# Nanobody mutations against an HTH myb-type domain

The site on this HTH myb-type domain-containing protein from fabids posed a problem of mixed chemistry. Its helical surface placed acidic and basic side chains beside small hydrophobic ones, so a binder had to cover the nonpolar patch while accommodating both kinds of charge. Nothing was assayed: all structures and effects on binding were model predictions.

Target sequence: MGSSRSRASATAKERLRWTQELHDRFVVAVNRLGGPDRATPKGILKGMKTMGISELSIYHVKSHLQKYRISKLIPESSTSKFLP

Starting nanobody: QVQLQESGGGLVQAGGSLRLSCAAAGRTSSIIEMGWFRQAPGKEREFVGTMDWSSGNTYYADSVKGRFIISRDNAKNTVYLQMNSLKPEDTAVYYCAALASTPSGLGGDFYWGQGTQVTVSS

The predicted pose of the binder on its target:
């Protein structure tokens, strides 16, 4: 298995599907800002634009950040049955 | 295109150290950020740390701060992950990642290596 390329794609439609490619960029943006508790939705949106995501609203980011913060509280060893 | 090749993974006892390497090839002049993610069985891929290529600034997940150090070899387009004070919970496949700019615009493409297994035993 060689190197793989991913290219983020997002739509400006009402519902955003958080693909792995979008999520990977989200996580980088969050951690450049000091982690999920320190990162703001506005700062994350700015960081994602520099990573090629231009069709993303602050509402999308705010919602995903809340979900991400919650996921960080759940112990990894016991959680596979509770994924959405 | 950018190709990434990891090396340095293996089995180590808790408290030990490992150094991972990731060499970039291809259109390496377009690289703007390189770093590391990891994925343990049954978990989502987790950010470990990255280096901004122009400034050299590094960013780490809280779980590894103070224990892991990202560095680079300016001449070789190579990023390193020095992993110290390893714990069993650091066991994962570690992936190198690079963000590379495109010629035509803002943003860029994300490239991934194949991954290298790190196993930390008690």
């Amino acid at each position: 298995m060689g190197s793989s390329r991913s290219r983020a794609s997002a739509t400006a439609k009402e519902r955003l599907r958080w693909t792995q490619e979008l999520h990977d960029r989200f996580v980088v943006a969050v951690n450049r800002l000091g982690g999920p508790d320190r990162a703001t939705p506005k700062g994350i949106l700015k960081g994602m634009k520099t990573m090629g995501i231009s069709e993303l609203s602050i509402y999308h980011v705010k919602s995903h950040l809340q979900k991400y913060r919650i996921s960080k509280l759940i112990p990894e060893s016991s959680t596979s049955k509770f994924l959405p | 295109q950018v190709q990434l090749q990891e090396s340095g993974g293996g089995l180590v006892q808790a408290g030990g150290s490992l150094r991972l390497s990731c060499a970039a090839a291809g259109r390496t002049s377009s690289i703007i950020e390189m770093g590391w993610f990891r994925q343990a069985p049954g978990k989502e891929r987790e950010f470990v740390g990255t280096m901004d290529w122009s400034s050299g600034n590094t960013y780490y997940a809280d779980s590894v701060k103070g224990r892991f150090i990202i560095s680079r070899d300016n001449a070789k387009n190579t990023v390193y992950l020095q992993m110290n004070s390893l714990k069993p919970e650091d066991t994962a496949v570690y992936y190198c990642a690079a963000l590379a700019s495109t010629p035509s615009g803002l943003g860029g493409d994300f490239y991934w290596g194949q991954g290298t297994q790190v196993t930390v035993s008690s």

Numbering runs sequentially along each chain, without an antibody scheme. At the start, binder framework residues F37 and F47 covered target V28, binder R45 paired with target D24, and the CDRs reached target R25, R32, M51 and the N-terminal tail. Each design was built on the current lead, initially the starting nanobody, and compared with it.

## Design 1: Y59->L

Binder Y59, in CDR2, packed against target R32. Y59->L yielded a binder predicted to grip the target less firmly than the current lead. No reliable pose emerged, and the mutation was dropped. A flat ring can lie along an arginine side chain, support that branched leucine probably could not supply.

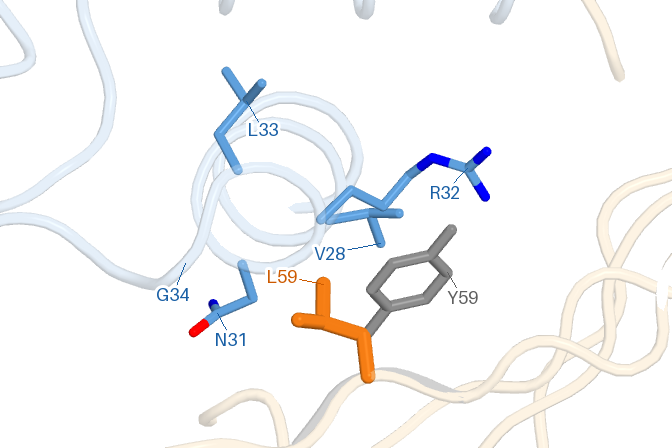
Y59->L on the earlier pose near target N31 and R32, with the old side chain gray, the new one orange and target residues blue. Each close-up shows one of several predicted models, with close polar atoms joined by dashes; the description keeps to bonds found in a majority of the models.

## Design 2: E33->S/G107->Y/F110->N/Y111->H

Binder E33, in CDR1, formed a salt bridge with target R32. In CDR3, G107 grazed target K49 to G52, F110 packed on target R25 and V28 and hydrogen-bonded through its backbone to S6, and Y111 lay against target R5. Bearing these substitutions, the binder was predicted to bind less strongly. Its placement was uncertain. Losing a charge pair and a large nonpolar ring could each have contributed.

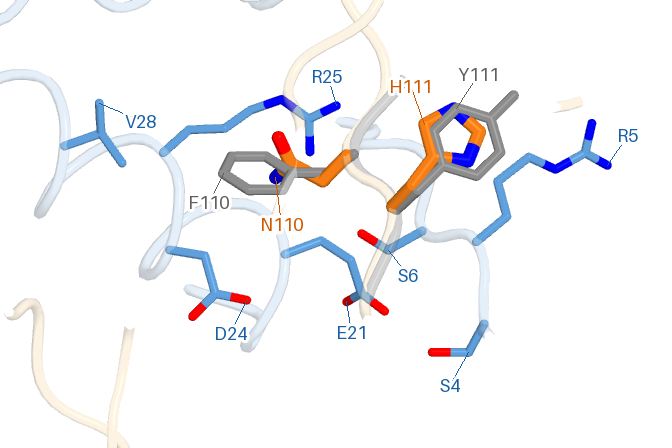
F110->N/Y111->H on the earlier pose near target R5, R25 and V28.

## Design 3: Y59->T/G107->T/D109->G/F110->T

Binder Y59 and F110 rested on target R32 and on R25 and V28, respectively. Binder G107 skirted the region around target M51, and D109 paired with target R7. The computed effect of mutating all four was impairment, with no dependable pose. Threonine offers far less surface than either ring, and glycine cannot form a salt bridge, but these losses were not separable.

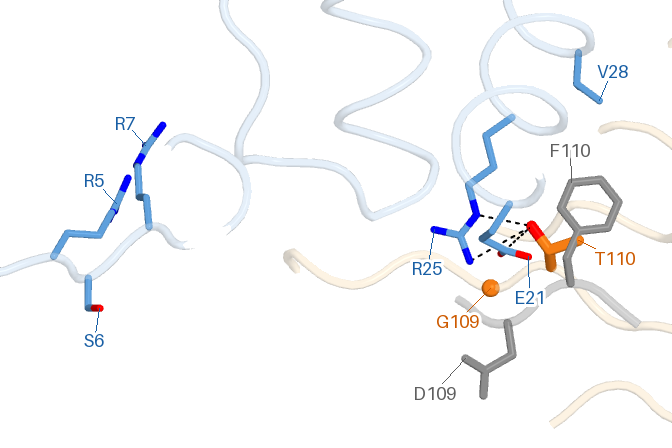
F110->T/D109->G near target R7, R25 and V28.

## Design 4: Y59->W/G107->R/F110->V/Y111->W

These mutations replaced the binder rings touching target R32, R25 and R5, along with the glycine near target K49. They yielded a binder expected to hold the target less firmly, and its position was unresolved. Arginine may have been unwelcome beside a lysine, or valine too small at 110. The starting sequence remained the current lead.

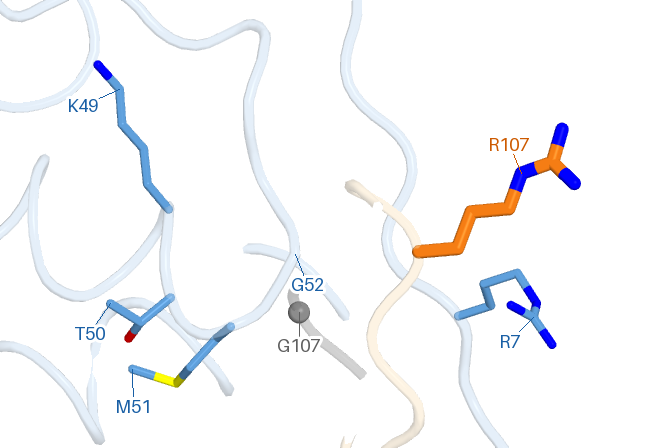
G107->R on the earlier pose near target K49, T50 and M51.

## Design 5: D52->Q

Binder D52, in CDR2, made only marginal contact with target R32. Bearing D52->Q, the binder was predicted to bind more strongly and became the current lead. Glutamine also only brushed R32, and binder F110 lost its packing on target V28, so the contacts did not explain the gain.

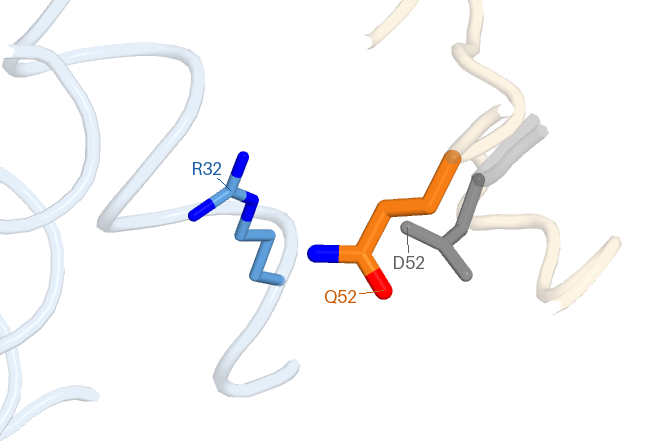
D52->Q beside target R32.

## Design 6: E33->D

Binder E33, still salt-bridged to target R32, was shortened by E33->D. A large impairment of binding was predicted, and no trustworthy pose remained. Aspartate keeps the charge but is one methylene shorter. With neutral Q52 nearby, the binder may have had no acid left within reach of R32.

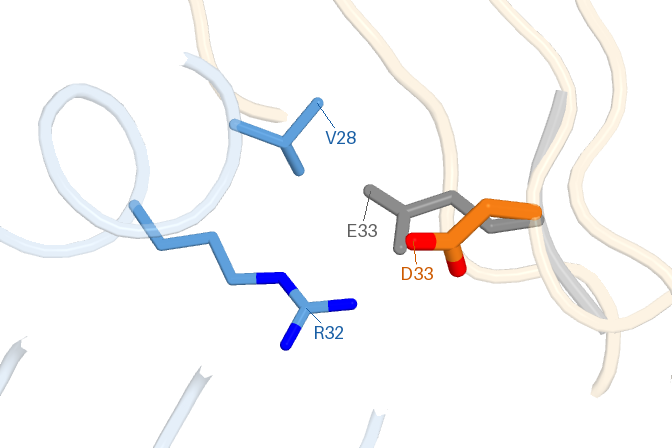
E33->D on the earlier pose near target V28 and R32.

## Design 7: E33->D/Y59->S/D109->K/F110->Y

Binder E33 and Y59 engaged target R32, while F110 packed on target R25 and D109 now just touched it. The four mutations yielded a binder modelled to grip far less firmly, without a settled pose. E33->D had already been costly alone in this background, so little could be inferred about the other three.

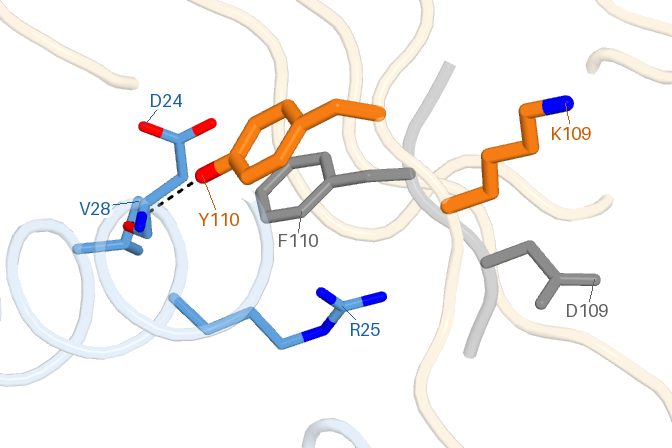
F110->Y/D109->K near target D24, R25 and V28.

## Design 8: F110->L

Binder F110 lay against target R25. Bearing F110->L, the binder was predicted to bind much less strongly and could not be placed with confidence. Leucine preserved hydrophobicity, which suggested that the size or flat face of the ring mattered against the arginine.

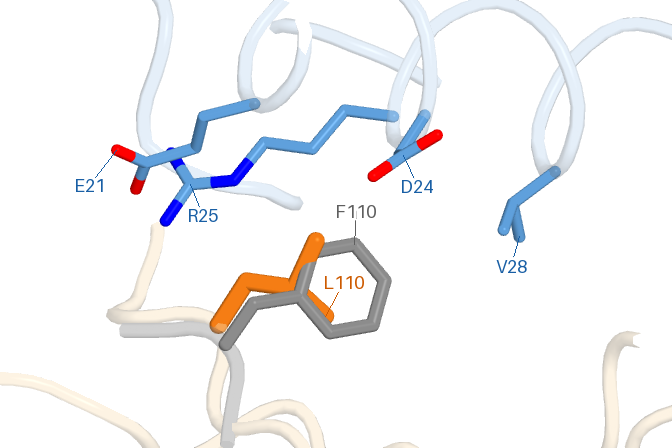
F110->L near target E21, D24, R25 and V28.

## Design 9: Q52->I

Binder Q52, at the fringe of target R32, was changed by Q52->I. The predicted result was weaker binding, so glutamine stayed. The pose shifted, although isoleucine still only skimmed R32. A branched, nonpolar side chain may have suited this charged neighborhood poorly, but no specific lost contact accounted for the decline.

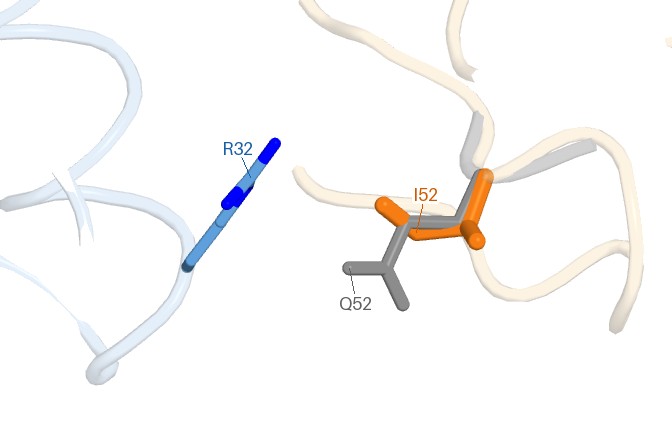
Q52->I beside target R32, with the old binder laid onto the new pose.

## Design 10: Q52->A/S55->D/L99->F/F110->T

In CDR2, Q52 grazed target R32 and S55 had no steady partner. In CDR3, L99 packed on target M51 and F110 on target R25. Together, the mutations yielded a binder predicted to grip far less firmly, with no clear docking position. Given design 8, removing the ring at 110 was a plausible cause, and it could have masked the other effects.

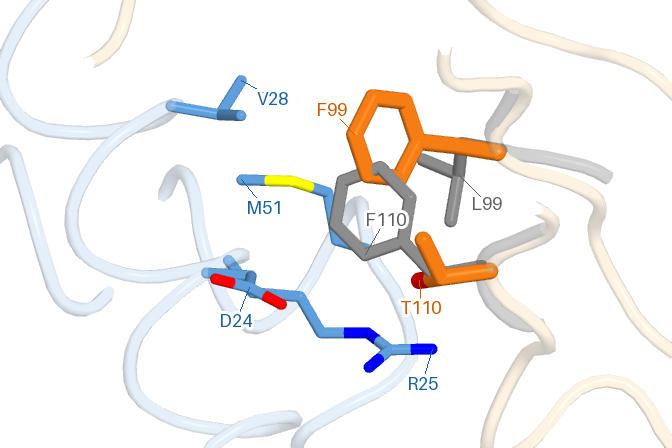
F110->T/L99->F on the earlier pose near target R25, V28 and M51.

## Design 11: F110->D

This mutation put an acid in place of the binder ring resting on target R25. Bearing F110->D, the binder was expected to bind much less strongly. No credible pose showed a new salt bridge. Aspartate gave up the packing surface and may also have been repelled by target E21 and D24.

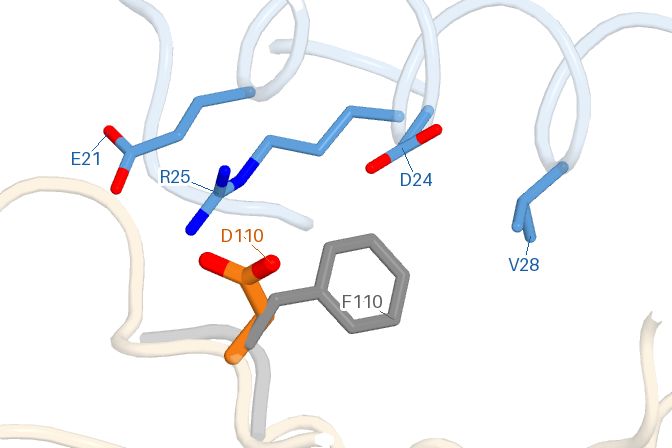
F110->D on the earlier pose near target E21, D24 and R25.

## Design 12: E33->Q/Y59->I/G108->W/D109->W

Binder E33 and Y59 contacted target R32, the G108 backbone hydrogen-bonded to target R25, and D109 lightly touched R25. The computed consequence of changing all four was severe impairment, leaving the pose undefined. Both R32 contacts were altered at once, and adjacent tryptophans may have crowded CDR3. The D52->Q design remained the current lead.

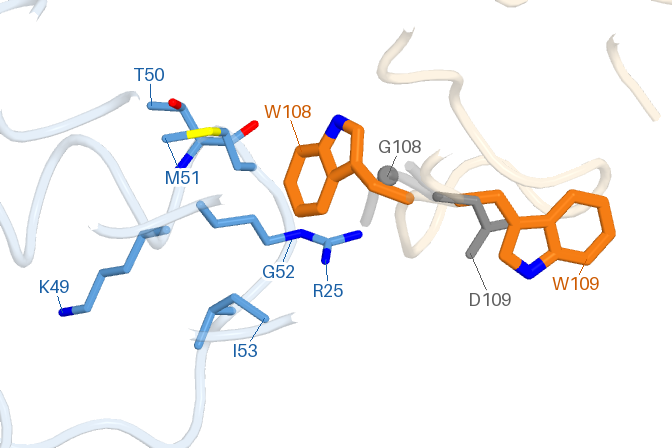
G108->W/D109->W on the earlier pose near target R25, T50 and M51.

## Design 13: L99->F

Binder L99, in CDR3, packed on target M51. L99->F yielded a binder predicted to grip more firmly, and it was carried forward. Phenylalanine kept the M51 contact as the pose shifted, binder D109 gained a salt bridge with target R25, and binder F110 regained target V28. Aromatic rings pack well against methionine, and the larger side chain may have seated the whole loop better. Design 10 had concealed this benefit.

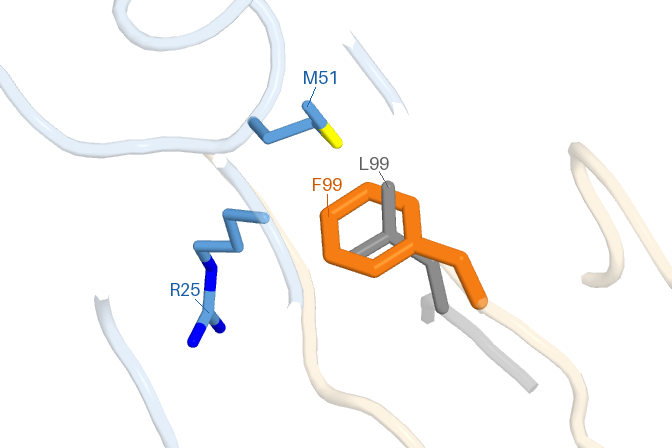
L99->F near target R25 and M51.

## Design 14: I32->F/E33->D/Q52->D/D109->K

Binder I32, in CDR1, had no steady target contact. Binder E33 paired with target R32, Q52 brushed that arginine, and D109 paired with target R25. Bearing these four substitutions, the binder was predicted to bind more strongly and became the current lead.

The charge pairs were redistributed. Binder D33 now bridged to target R25, the restored D52 packed and paired with target R32, and K109 lightly touched target E21. Binder F32 still had no steady partner. Binder F99 added packing on target R25 and T50, and binder F37 on target D24. The binder lost the contacts of Y59 with target N31, G108 with R25, and F110 with V28.

Each arginine thus kept an acidic partner, which may explain why D33 was tolerated here but not in design 6. No single mutation could be given the credit.

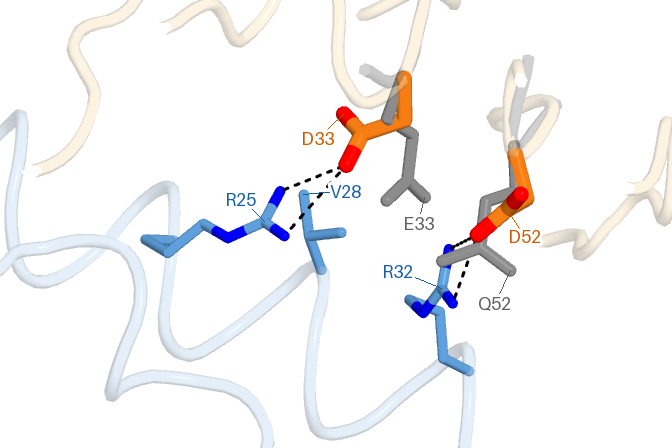
E33->D/Q52->D near target R25, V28 and R32.

## Design 15: D52->T

Binder D52, now salt-bridged to target R32, was changed by D52->T. Predicted binding fell sharply, and no convincing pose was found. Neutral glutamine had been favorable here while binder E33 served R32. With D33 turned toward R25, threonine probably left R32 without a counter-charge.

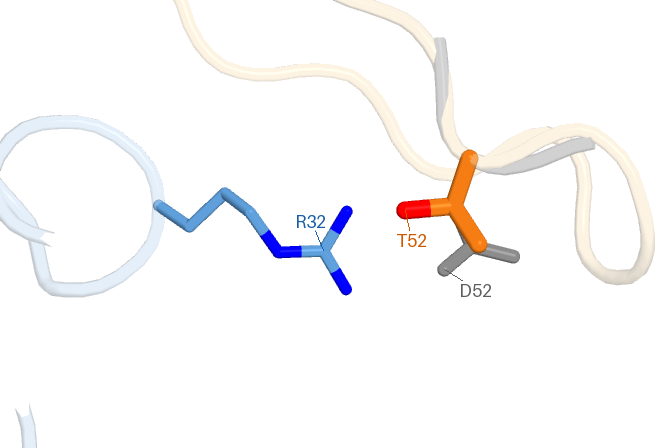
D52->T on the earlier pose beside target R32.

## Design 16: Y59->H/L106->R/G108->N/F110->L

Binder Y59 packed on target R32, L106 grazed target M51 and G52, and G108 shared a backbone hydrogen bond with target T50. Binder F110 packed on target E21, D24 and R25, its backbone also bonding to E21. The mutations yielded a binder modelled to grip far less firmly, with no reliable placement. F110->L had been damaging before, and replacing glycine might also have strained the loop.

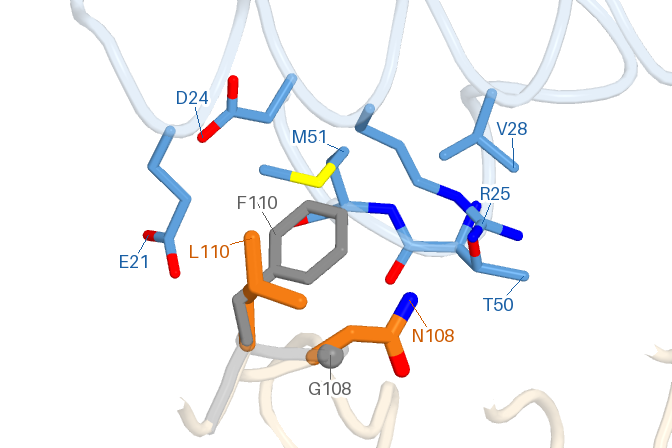
F110->L/G108->N on the earlier pose near target E21, R25 and T50.

## Design 17: F110->A

The binder's F110 ring spanned target E21, D24 and R25. Bearing F110->A alone, the binder was predicted to bind much less strongly, and its pose became uncertain. Alanine could in principle keep the backbone hydrogen bond, so lost side-chain packing was the likelier cause.

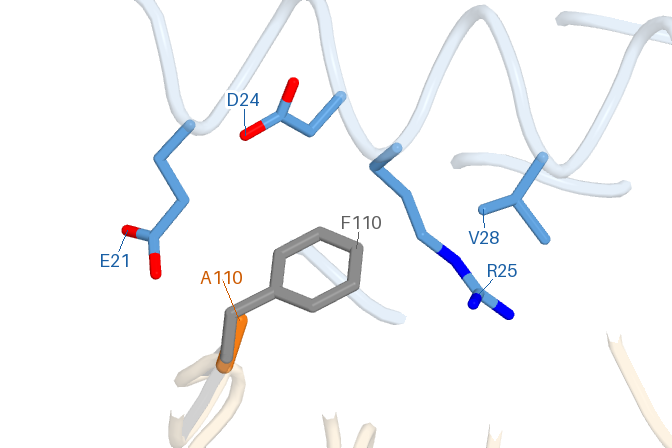
F110->A on the earlier pose near target E21, D24 and R25.

## Design 18: D33->G/T50->I/Y59->F/K109->H

Binder D33 paired with target R25, and binder Y59 packed on target R32. The binder's own T50, in CDR2, just reached target V28, as K109 did target E21. Changing all four brought a large predicted impairment and no firm pose. Removing the acid facing R25 was a reasonable suspect, though it was not isolated.

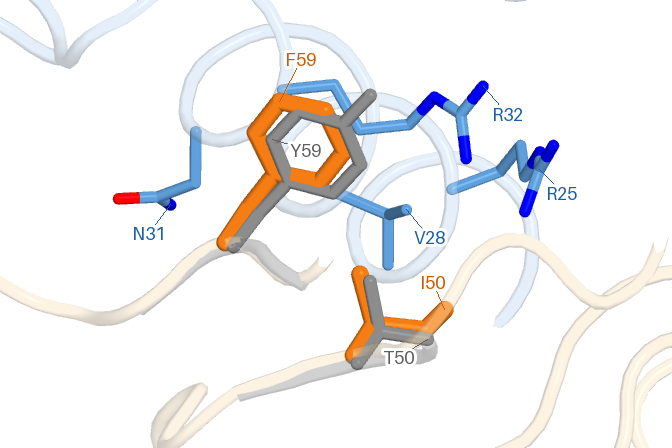
Binder Y59->F/T50->I on the earlier pose near target V28, N31 and R32.

## The final design and what this target wants

Design 14 was the best overall, with predicted binding far better than the start and a moderately confident interface. Its net mutations were I32->F/E33->D/L99->F/D109->K, position 52 having returned to aspartate.

Final sequence: QVQLQESGGGLVQAGGSLRLSCAAAGRTSSIFDMGWFRQAPGKEREFVGTMDWSSGNTYYADSVKGRFIISRDNAKNTVYLQMNSLKPEDTAVYYCAAFASTPSGLGGKFYWGQGTQVTVSS

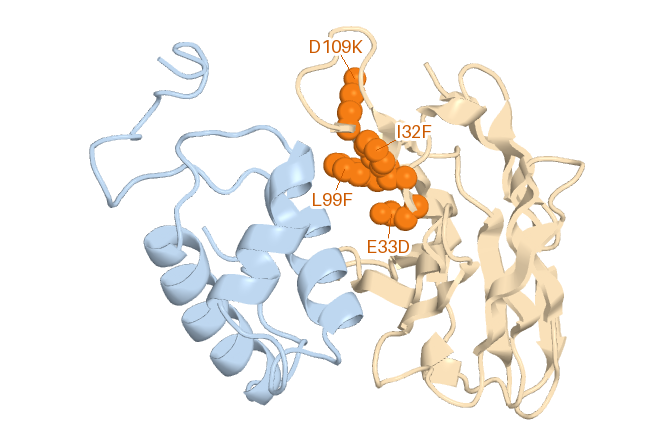
The final complex, with the target pale blue, the binder pale orange and side chains differing from the start as orange spheres.

The predictions favored an acidic partner for each of target R25 and R32, supplied by binder D33 and D52. These positions are best judged together, since the preferred residue at one appeared to depend on the other and on the pose.

They also favored aromatic packing: binder F110 across target E21, D24 and R25, F99 against target R25, T50 and M51, and Y59 along target R32. Every design that replaced F110 or Y59 fared worse, although only leucine, aspartate and alanine at 110, and leucine at 59, were tested alone.

Binder G108 provided a backbone hydrogen bond to target T50. In the framework, F37 and F47 covered target V28, while R45 and W112 met target D24. These framework positions were never varied, nor was binder E44, which sat near the like charge of target E76.

The predictions argued against trading the interface rings for smaller or aliphatic side chains, and against shortening or neutralizing an acid unless another could take over its arginine.